Nanobody variants against the C-terminal domain of McjB

The starting design is a nanobody (VHH) modelled lying across helices, strands and loops of its target, a microcin J25-processing protein McjB C-terminal domain-containing protein from Pseudomonadota.

Target sequence: MDIERVILAAKLGRARKDAQVDTCSVFAAALYDLLSERGIHRTIVTAVKKGFQAWAHSVIEVEGRYYDSLGEFSAAIYRDRARIHPSVSLDIAYVPDSRDDCYEEEFVEMYNFYLKMLTKAAV

Starting nanobody: QLQLVESGGGLVQAGGSLRLSCTASGSTRLMGWFRQGPGKEREFVAYIGRSPDSTYYADSVKGRFTISRDNAKNTLYLQMNSLKSEDTAVYYCAASRPGSGNLSVWGKGTRVTVSS

The predicted pose of the binder on its target:
């Protein structure tokens, strides 16, 4: 399965942007479950960057590549998305994580929406 | 509204130890410690996810500090060993709301002073 193509084909509307920050772990959980149903080995990881920025981001790791609601994720891709000047140091570490908190009651509808749209796009 | 309250700060001699606690009023996903020393910018100390192994440390504290959490108690810990004068700072607990990676909720801090 071409994971990036499925993510980009999913009709997420405004929720695609929300999944970059506010619901990133909910999107990751939905992608995790889609990939699980397809027998694809995957890990939820938290991307963190050094420095004073209180930034962390939930992504899915598959065979050394990382994915979020905008497709493939890497330090180079994030630098481009955030328009970080090439002279500014960017160091991202990936920490294995858990998805059990993604099923909080307030996120059930958002999780179901992400999973539905990803499933439809994976046809 | 999610609230974070730190405790455990105090005065300690170099080489000593302290354990900080941070209690959250509700569920969190990512939690972390930051610190701000005198005349310095706030800096990252450690992160922890929901899993005990989901930890990441700043290079300056690796091997000396241990972050942990008790999800049943909504409590975050920082065990600080082999303390140095450069560890003198106000330590802040930070957390993300469930679903988010953004550390948007902050405590008011607890002061740690390491004397020589």
């Amino acid at each position: 399965m071409d994971i990036e193509r499925v993510i980009l084909a999913a009709k997420l509307g405004r929720a695609r942007k929300d999944a970059q920050v506010d619901t990133c772990s909910v999107f990751a959980a939905a992608l995790y479950d889609l990939l699980s149903e397809r027998g694809i080995h995957r890990t939820i990881v938290t991307a963190v960057k050094k420095g004073f920025q209180a930034w962390a981001h939930s992504v899915i790791e598959v065979e050394g590549r990382y994915y979020d609601s905008l497709g493939e994720f890497s330090a180079a891709i994030y630098r481009d998305r955030a328009r970080i000047h090439p002279s500014v140091s960017l160091d991202i570490a990936y920490v294995p994580d858990s998805r059990d908190d993604c099923y909080e009651e307030e996120f059930v509808e958002m999780y179901n929406f992400y999973l539905k749209m990803l499933t439809k796009a994976a046809v | 509204q999610l609230q974070l309250v730190e405790s455990g700060g105090g005065l300690v001699q170099a080489g000593g130890s302290l354990r900080l606690s941070c209690t959250a009023s509700g569920s969190t996903r990512l939690m972390g410690w930051f610190r701000q020393g005198p005349g310095k910018e706030r800096e990252f100390v450690a992160y922890i996810g929901r899993s005990p192994d989901s930890t990441y440390y700043a290079d300056s504290v690796k091997g000396r500090f241990t972050i942990s959490r008790d999800n049943a108690k909504n409590t975050l810990y920082l065990q600080m060993n082999s303390l140095k004068s450069e560890d003198t700072a106000v330590y802040y607990c930070a957390a993300s709301r469930p679903g988010s990676g953004n550390l948007s909720v902050w405590g008011k801090g607890t002061r740690v002073t390491v004397s020589s």

All structures and outcomes here come from computation, not from experiment. Residues are numbered sequentially along each chain rather than by an antibody scheme.

The binder's Arg29 and Arg50 form salt bridges with an acidic target patch made of Asp97, Asp100 and Asp101. Its Tyr47 and Tyr56 lie against the strands around target Val48, while its Phe34, Leu103 and Trp106 gather around target Ala54. In the binder's CDR3 loop, the stretch from Gly99 to Asn102 follows the helical target segment from Val21 to Ser25.

1. Q: Binder Ser54 hydrogen-bonds to target Asp97 and the Pro96 backbone, and binder Tyr56 rests on target Val48, Ala93 and Val95. Should Ser54Arg + Tyr56Ile go into the affinity-maturation round?

A: Optional; predicted binding seems unaffected, and the starting design is kept. Arg54 retains the backbone bond and lies along target Pro96 to Ser98, while Ile56 reaches only Val95. Gains and losses may cancel.

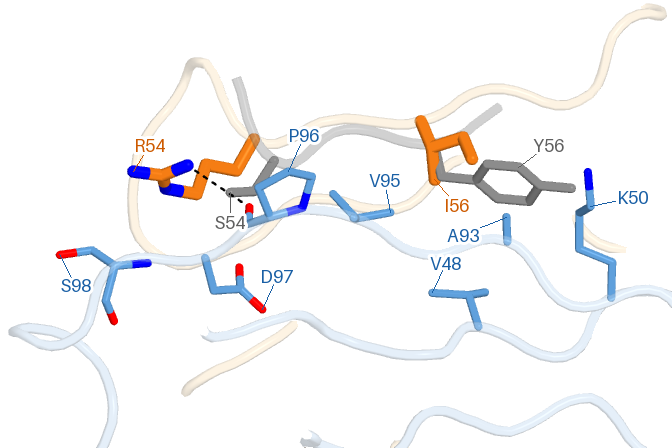
Ser54Arg + Tyr56Ile near target Val48, Val95, Pro96 and Asp97, with old side chains gray, new ones orange and target residues blue. Only one of the repeated predictions is pictured each time, with dashes for its possible hydrogen bonds; the text follows the consensus of the predictions, so the two can differ.

2. Q: Binder Asn102 sits against target Val21. How would you describe the impact of Asn102Val on binding?

A: Negative, most likely: predicted binding falls, and the edit is dropped. The variant cannot be placed reliably on the target, so contacts offer no explanation. A β-branched side chain might suit this loop's shape poorly.

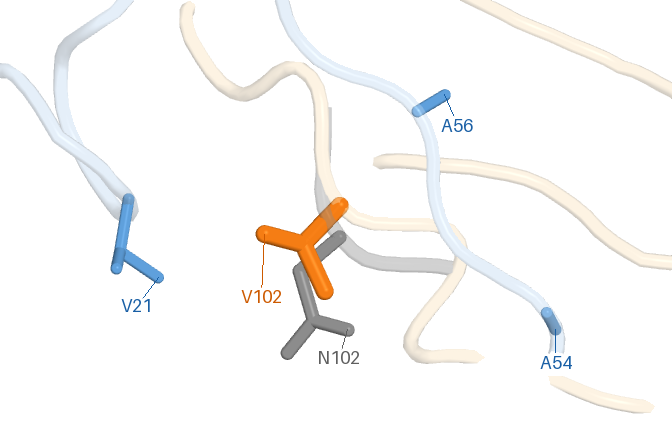
Asn102Val beside target Val21, Ala54 and Ala56.

3. Q: The backbone of binder Gly99 hydrogen-bonds to target Cys24 and Ser25. Is this binder improved by Gly99Leu?

A: It appears not; predicted binding worsens, so glycine stays. No dependable bound structure emerges. Where two backbones approach this closely, there may be little room for a leucine side chain.

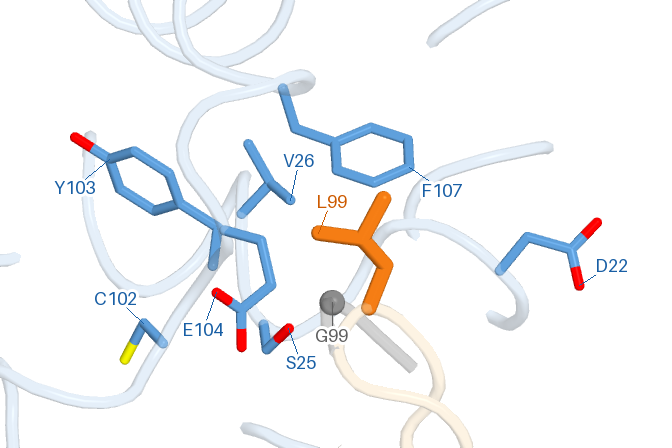
Gly99Leu among target Asp22, Ser25, Val26 and Phe107.

4. Q: Binder Gly99, bonded to the backbone of target Cys24 and Ser25, can also be exchanged for an aromatic residue. Should Gly99Tyr go into the affinity-maturation round?

A: No; it is predicted to undermine binding. The binder's placement is again uncertain. Together with the leucine result, this suggests a need for glycine's small size or backbone freedom.

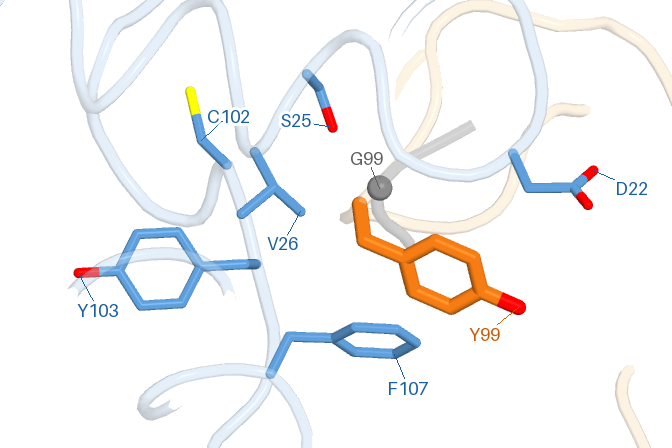
Gly99Tyr among target Asp22, Ser25, Val26 and Tyr103.

5. Q: Binder Leu30 only grazes target Ala56, and binder Asn102 contacts target Val21. How would you describe the impact of Leu30Asn + Asn102Phe?

A: Positive, most likely: predicted binding improves, making this the best design so far. Phe102 meets target Val21 and Trp55 and forms a backbone hydrogen bond with Ala56. Asn30 lightly touches target Thr46 and Asp97, and binder Phe44 and Tyr56 gain contact with target Lys50. The ring may bury more nonpolar surface, but neither edit can be credited alone.

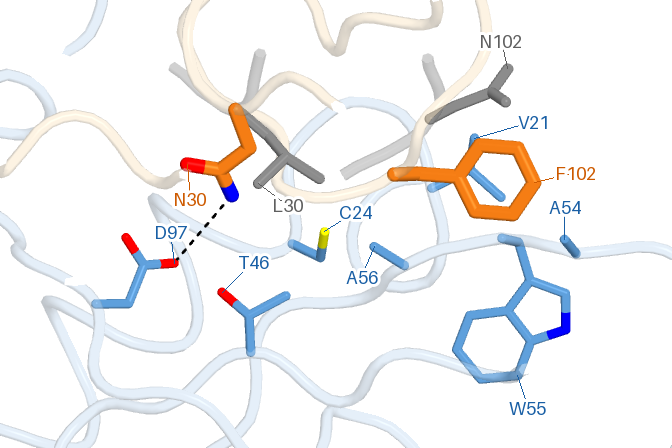
Leu30Asn + Asn102Phe with target Val21, Thr46, Trp55, Ala56 and Asp97.

6. Q: Binder Gly101 hydrogen-bonds through its backbone to target Ser58. Is the binder improved by Gly101Ala?

A: It appears so; computed binding is better, and the edit is carried forward. Ala101 nestles against target Ala56, His57 and Ser58, and its backbone now bonds to Ser25. The added methyl group probably fills a small hollow beside the strand.

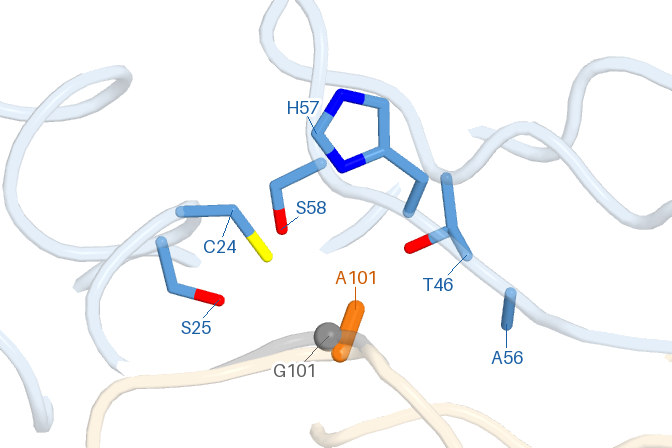
Gly101Ala beside target Ser25, Ala56, His57 and Ser58.

7. Q: Binder Tyr47 now hydrogen-bonds to target Thr46 and covers Val48 and Val95, while binder Ser54 touches target Pro96 and Asp97. Should Tyr47Lys + Ser54Lys go into affinity maturation?

A: No; the pair is predicted to undermine binding severely and is set aside. There is no trustworthy structure to inspect. Replacing a ring with a charge beside the target's valines could be costly, although the effects of the two edits cannot be separated.

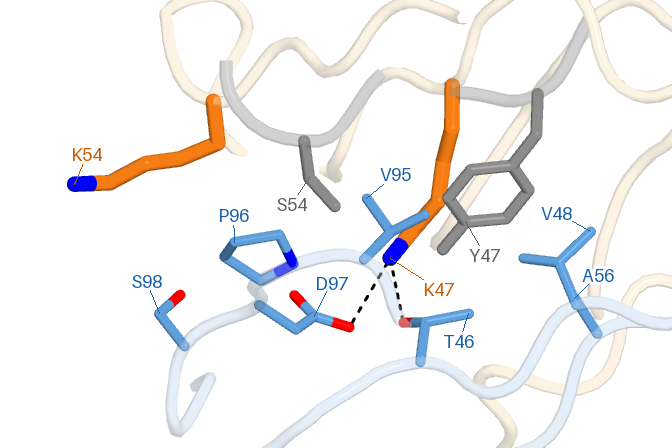
Tyr47Lys + Ser54Lys with target Thr46, Val48, Val95 and Asp97.

8. Q: Binder Thr55 makes only glancing contact with target Val95. How would you describe the impact of Thr55Ile on binding?

A: Negligible, most likely: the prediction is about the same, and threonine stays. Isoleucine is just as marginal a neighbour of target Val95, suggesting that this side chain contributes little to the interface.

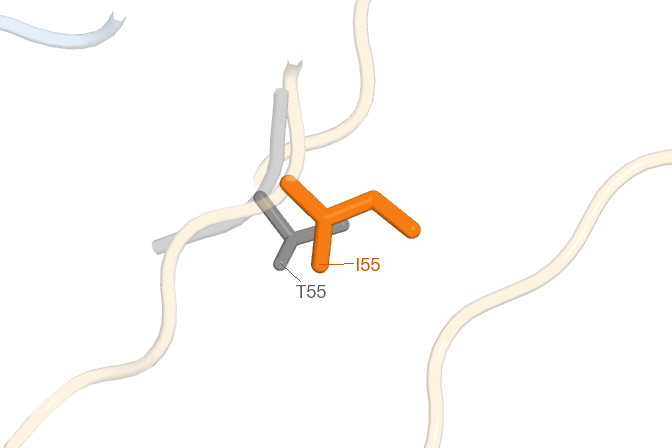
Thr55Ile, with no target residue close enough to be drawn.

9. Q: Binder Tyr47 spans target Thr46, Val48 and Val95, with a hydrogen bond to Thr46. Is the binder improved by Tyr47His?

A: It appears so, by a large predicted margin, and the edit joins the best design so far. His47 still lies against target Thr46 and Val48 but gives up the hydrogen bond and the Val95 contact. Binder Asn30 also loses a bond to target Asp97. These losses do not explain the gain; perhaps the smaller ring seats more comfortably.

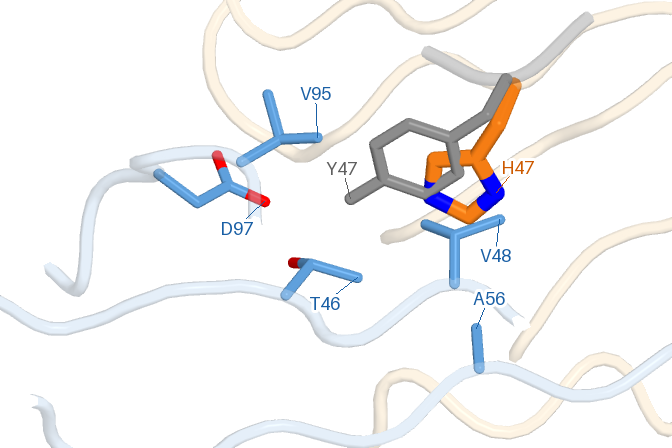
Tyr47His beside target Thr46, Val48 and Val95.

10. Q: Binder Gly49 just brushes target Asp97. Should Gly49Arg go into the affinity-maturation round?

A: No; it is expected to weaken binding greatly, so glycine remains. The bound arrangement is too uncertain to read. Although an acidic target residue is nearby, arginine may simply have no room here.

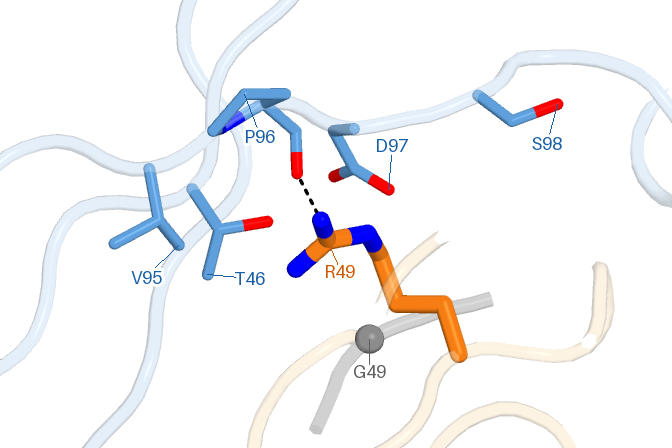
Gly49Arg near target Thr46, Val95 and Asp97.

11. Q: Binder Asn30 now hydrogen-bonds to target Thr46. How would you describe the impact of Asn30His?

A: Strongly negative, by prediction, so asparagine is kept. His30 touches target Thr46 and bonds to Asp97. However, binder Arg29 loses its salt bridge to target Asp101, and binder Arg50 loses its links to target Asp97 and Asp100. The larger residue seems to disturb the neighbouring arginines.

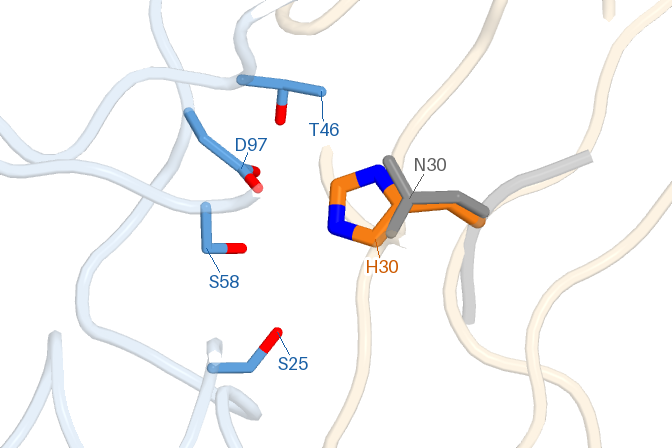
Asn30His with target Ser25, Thr46, Ser58 and Asp97.

12. Q: Binder Asn30, the partner of target Thr46, is short and uncharged. Is the binder improved by Asn30Lys?

A: It appears not; modelled binding worsens sharply, and the edit is dropped. Lys30 keeps the bond to target Thr46 and adds a salt bridge to Asp97. Yet binder Arg29 again loses its bridge to target Asp101, and binder Arg50 its backbone bond to target Asp97. The new charge pair probably costs the surrounding network more than it adds.

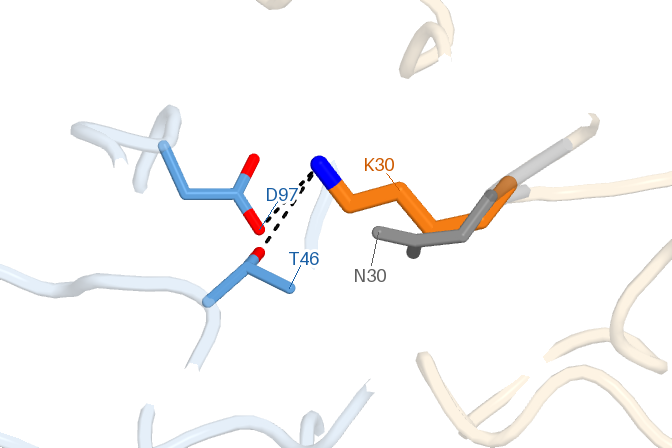
Asn30Lys beside target Thr46 and Asp97.

13. Q: Binder Ser51 hydrogen-bonds through its backbone to target Asp97. Should Ser51Gly go into affinity maturation?

A: No; it seems to undermine predicted binding. Gly51 has no lasting contact with the target, and binder Ser54 lets go of target Pro96 and Asp97. Glycine's flexibility may loosen the loop, so a side chain can matter even when the backbone makes the contact.

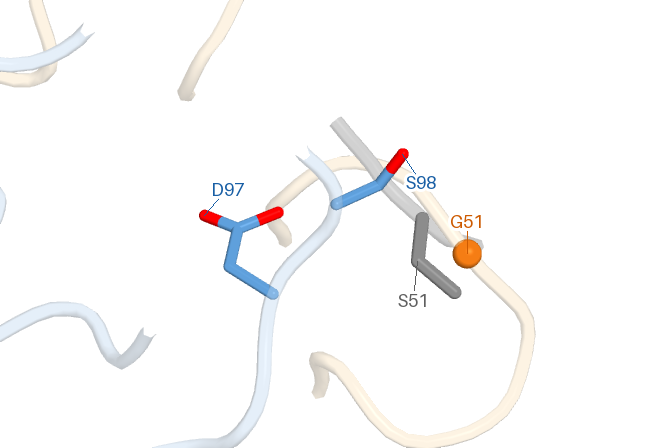
Ser51Gly near target Asp97 and Ser98.

14. Q: Binder Arg29 forms a salt bridge with target Asp101 and hydrogen-bonds to Ser25 and the Ser98 backbone. How would you describe the impact of Arg29Ala?

A: Negative, most likely: computed binding declines, and arginine stays. Ala29 scarcely reaches target Asp101. Binder Arg50 picks up a bond to target Ser25 but loses its bridge to Asp100, and binder Gly99 loses its bond to target Cys24. The missing reach and charge are plausible causes.

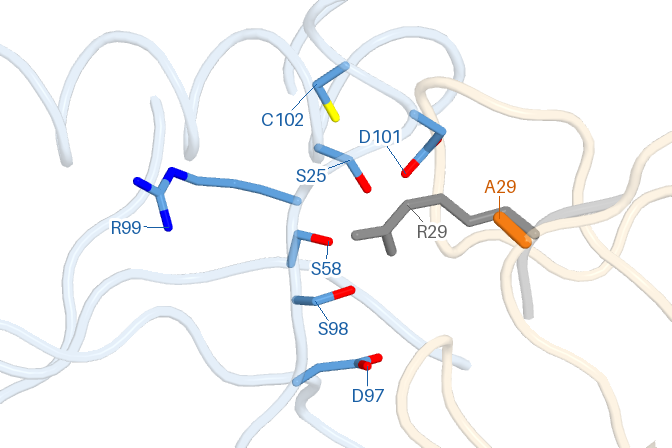
Arg29Ala with target Ser25, Ser98 and Asp101.

15. Q: The long side chain of binder Arg29 links target Ser25, Ser98 and Asp101. Is the binder improved by Arg29His?

A: It appears not; predicted binding is far worse, and the edit is left out. His29 hydrogen-bonds to target Ser25 and Asp101 but lacks the salt bridge and the Ser98 bond. A mostly neutral ring seems a poor substitute for arginine, though the contacts do not explain why it fares worse than alanine.

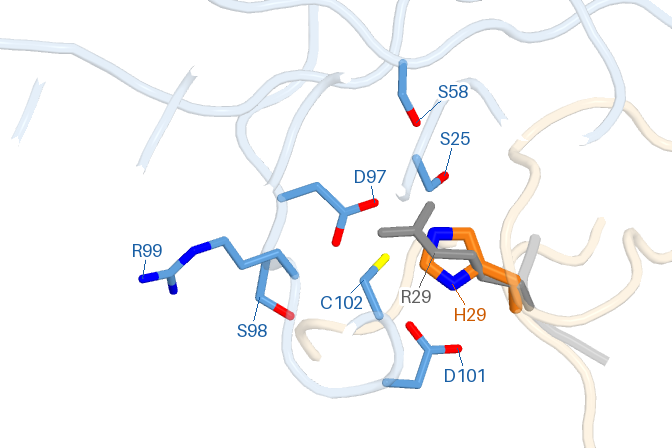
Arg29His with target Ser25, Ser98 and Asp101.

16. Q: Binder Ser54 bonds to the backbone of target Pro96 and leans on Asp97. Should Ser54Phe go into the affinity-maturation round?

A: No; it is predicted to weaken binding. Phe54 lies along target Pro96 to Ser98 without the hydrogen bond, and binder Arg50 and Ser51 lose their backbone bonds to target Asp97. Arginine kept the Pro96 bond and was tolerated in the paired edit of trial 1, so polarity may matter more than size.

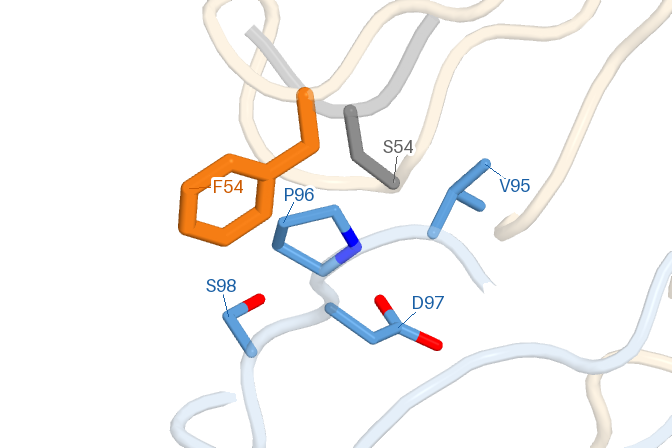
Ser54Phe beside target Pro96, Asp97 and Ser98.

17. Q: Binder Ala101 fits against target Ala56 and His57, with its backbone bonded to Ser25. How would you describe the impact of Ala101Asn?

A: Very negative, the prediction suggests, so alanine is retained. Asn101 hydrogen-bonds to target Thr46 and the His57 backbone, but binder Asn30 loses its own bond to that threonine, and binder Arg29 its bond to target Ser25. The amide probably overfills the hollow and competes for an existing partner.

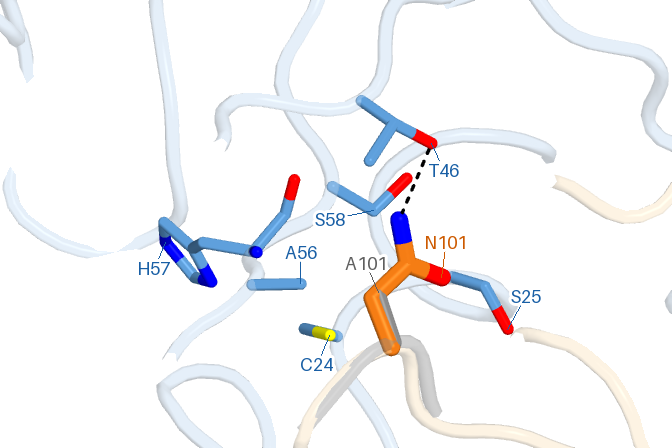
Ala101Asn among target Cys24, Thr46, Ala56 and His57.

18. Q: Binder His47 rests on target Thr46 and Val48. Is the binder improved by His47Val?

A: It appears not; predicted binding drops steeply, and histidine stays. Val47 hardly reaches target Val48, and binder Arg50 and Ser51 lose their backbone bonds to target Asp97. Valine may be too short to support this part of the interface, with histidine fitting better than either it or the larger tyrosine.

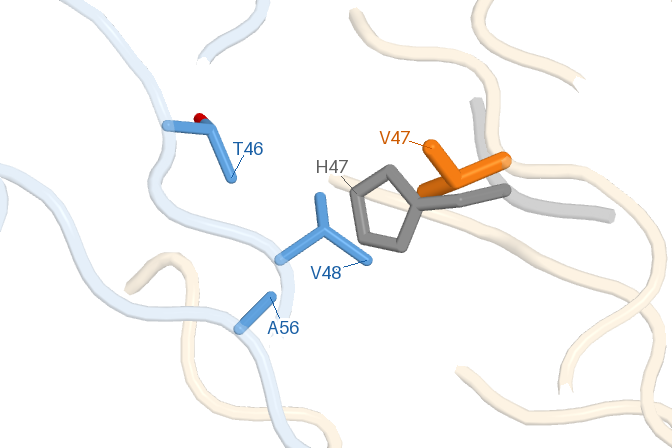
His47Val near target Thr46, Val48 and Ala56.

The best design overall carries Leu30Asn + Tyr47His + Gly101Ala + Asn102Phe. It is predicted to bind far better than the starting design, and its interface is modelled with confidence.

Final nanobody: QLQLVESGGGLVQAGGSLRLSCTASGSTRNMGWFRQGPGKEREFVAHIGRSPDSTYYADSVKGRFTISRDNAKNTLYLQMNSLKSEDTAVYYCAASRPGSAFLSVWGKGTRVTVSS

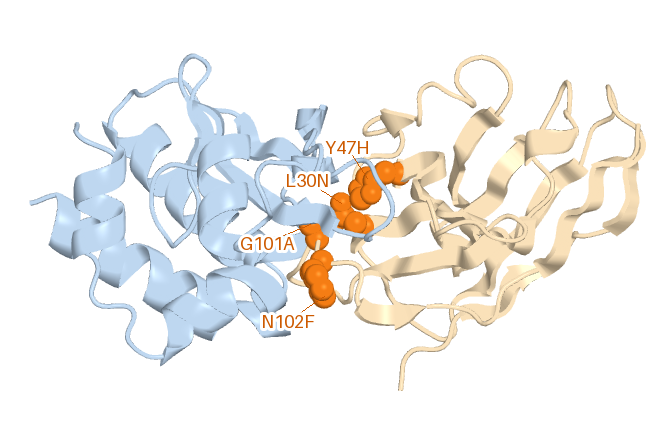
The whole final complex, with the target pale blue, the binder pale orange and the side chains that differ from the start as orange spheres.

At the target's acidic patch, the predictions favor an intact polar network: binder Arg29 and Arg50 for salt bridges, with Ser51 and a hydrogen-bonding residue such as Ser54 beside target Pro96 and Asp97. Against the strands, they favor histidine at binder position 47, over target Thr46 and Val48, and the compact, neutral Asn30 next to that threonine. In the binder's CDR3, they favor glycine at 99 for backbone pairing and alanine at 101 for a snug fit. Phenylalanine at 102, against target Val21, is supported only in combination with Asn30.

The predictions disfavor bulky replacements for binder Gly49 or Gly99, a shorter residue at 29, valine at 47 or 102, glycine at 51 and phenylalanine at 54. They also argue against larger polar residues at 30 and 101, whose new hydrogen bonds or salt bridges seem to come at the expense of those the interface already has.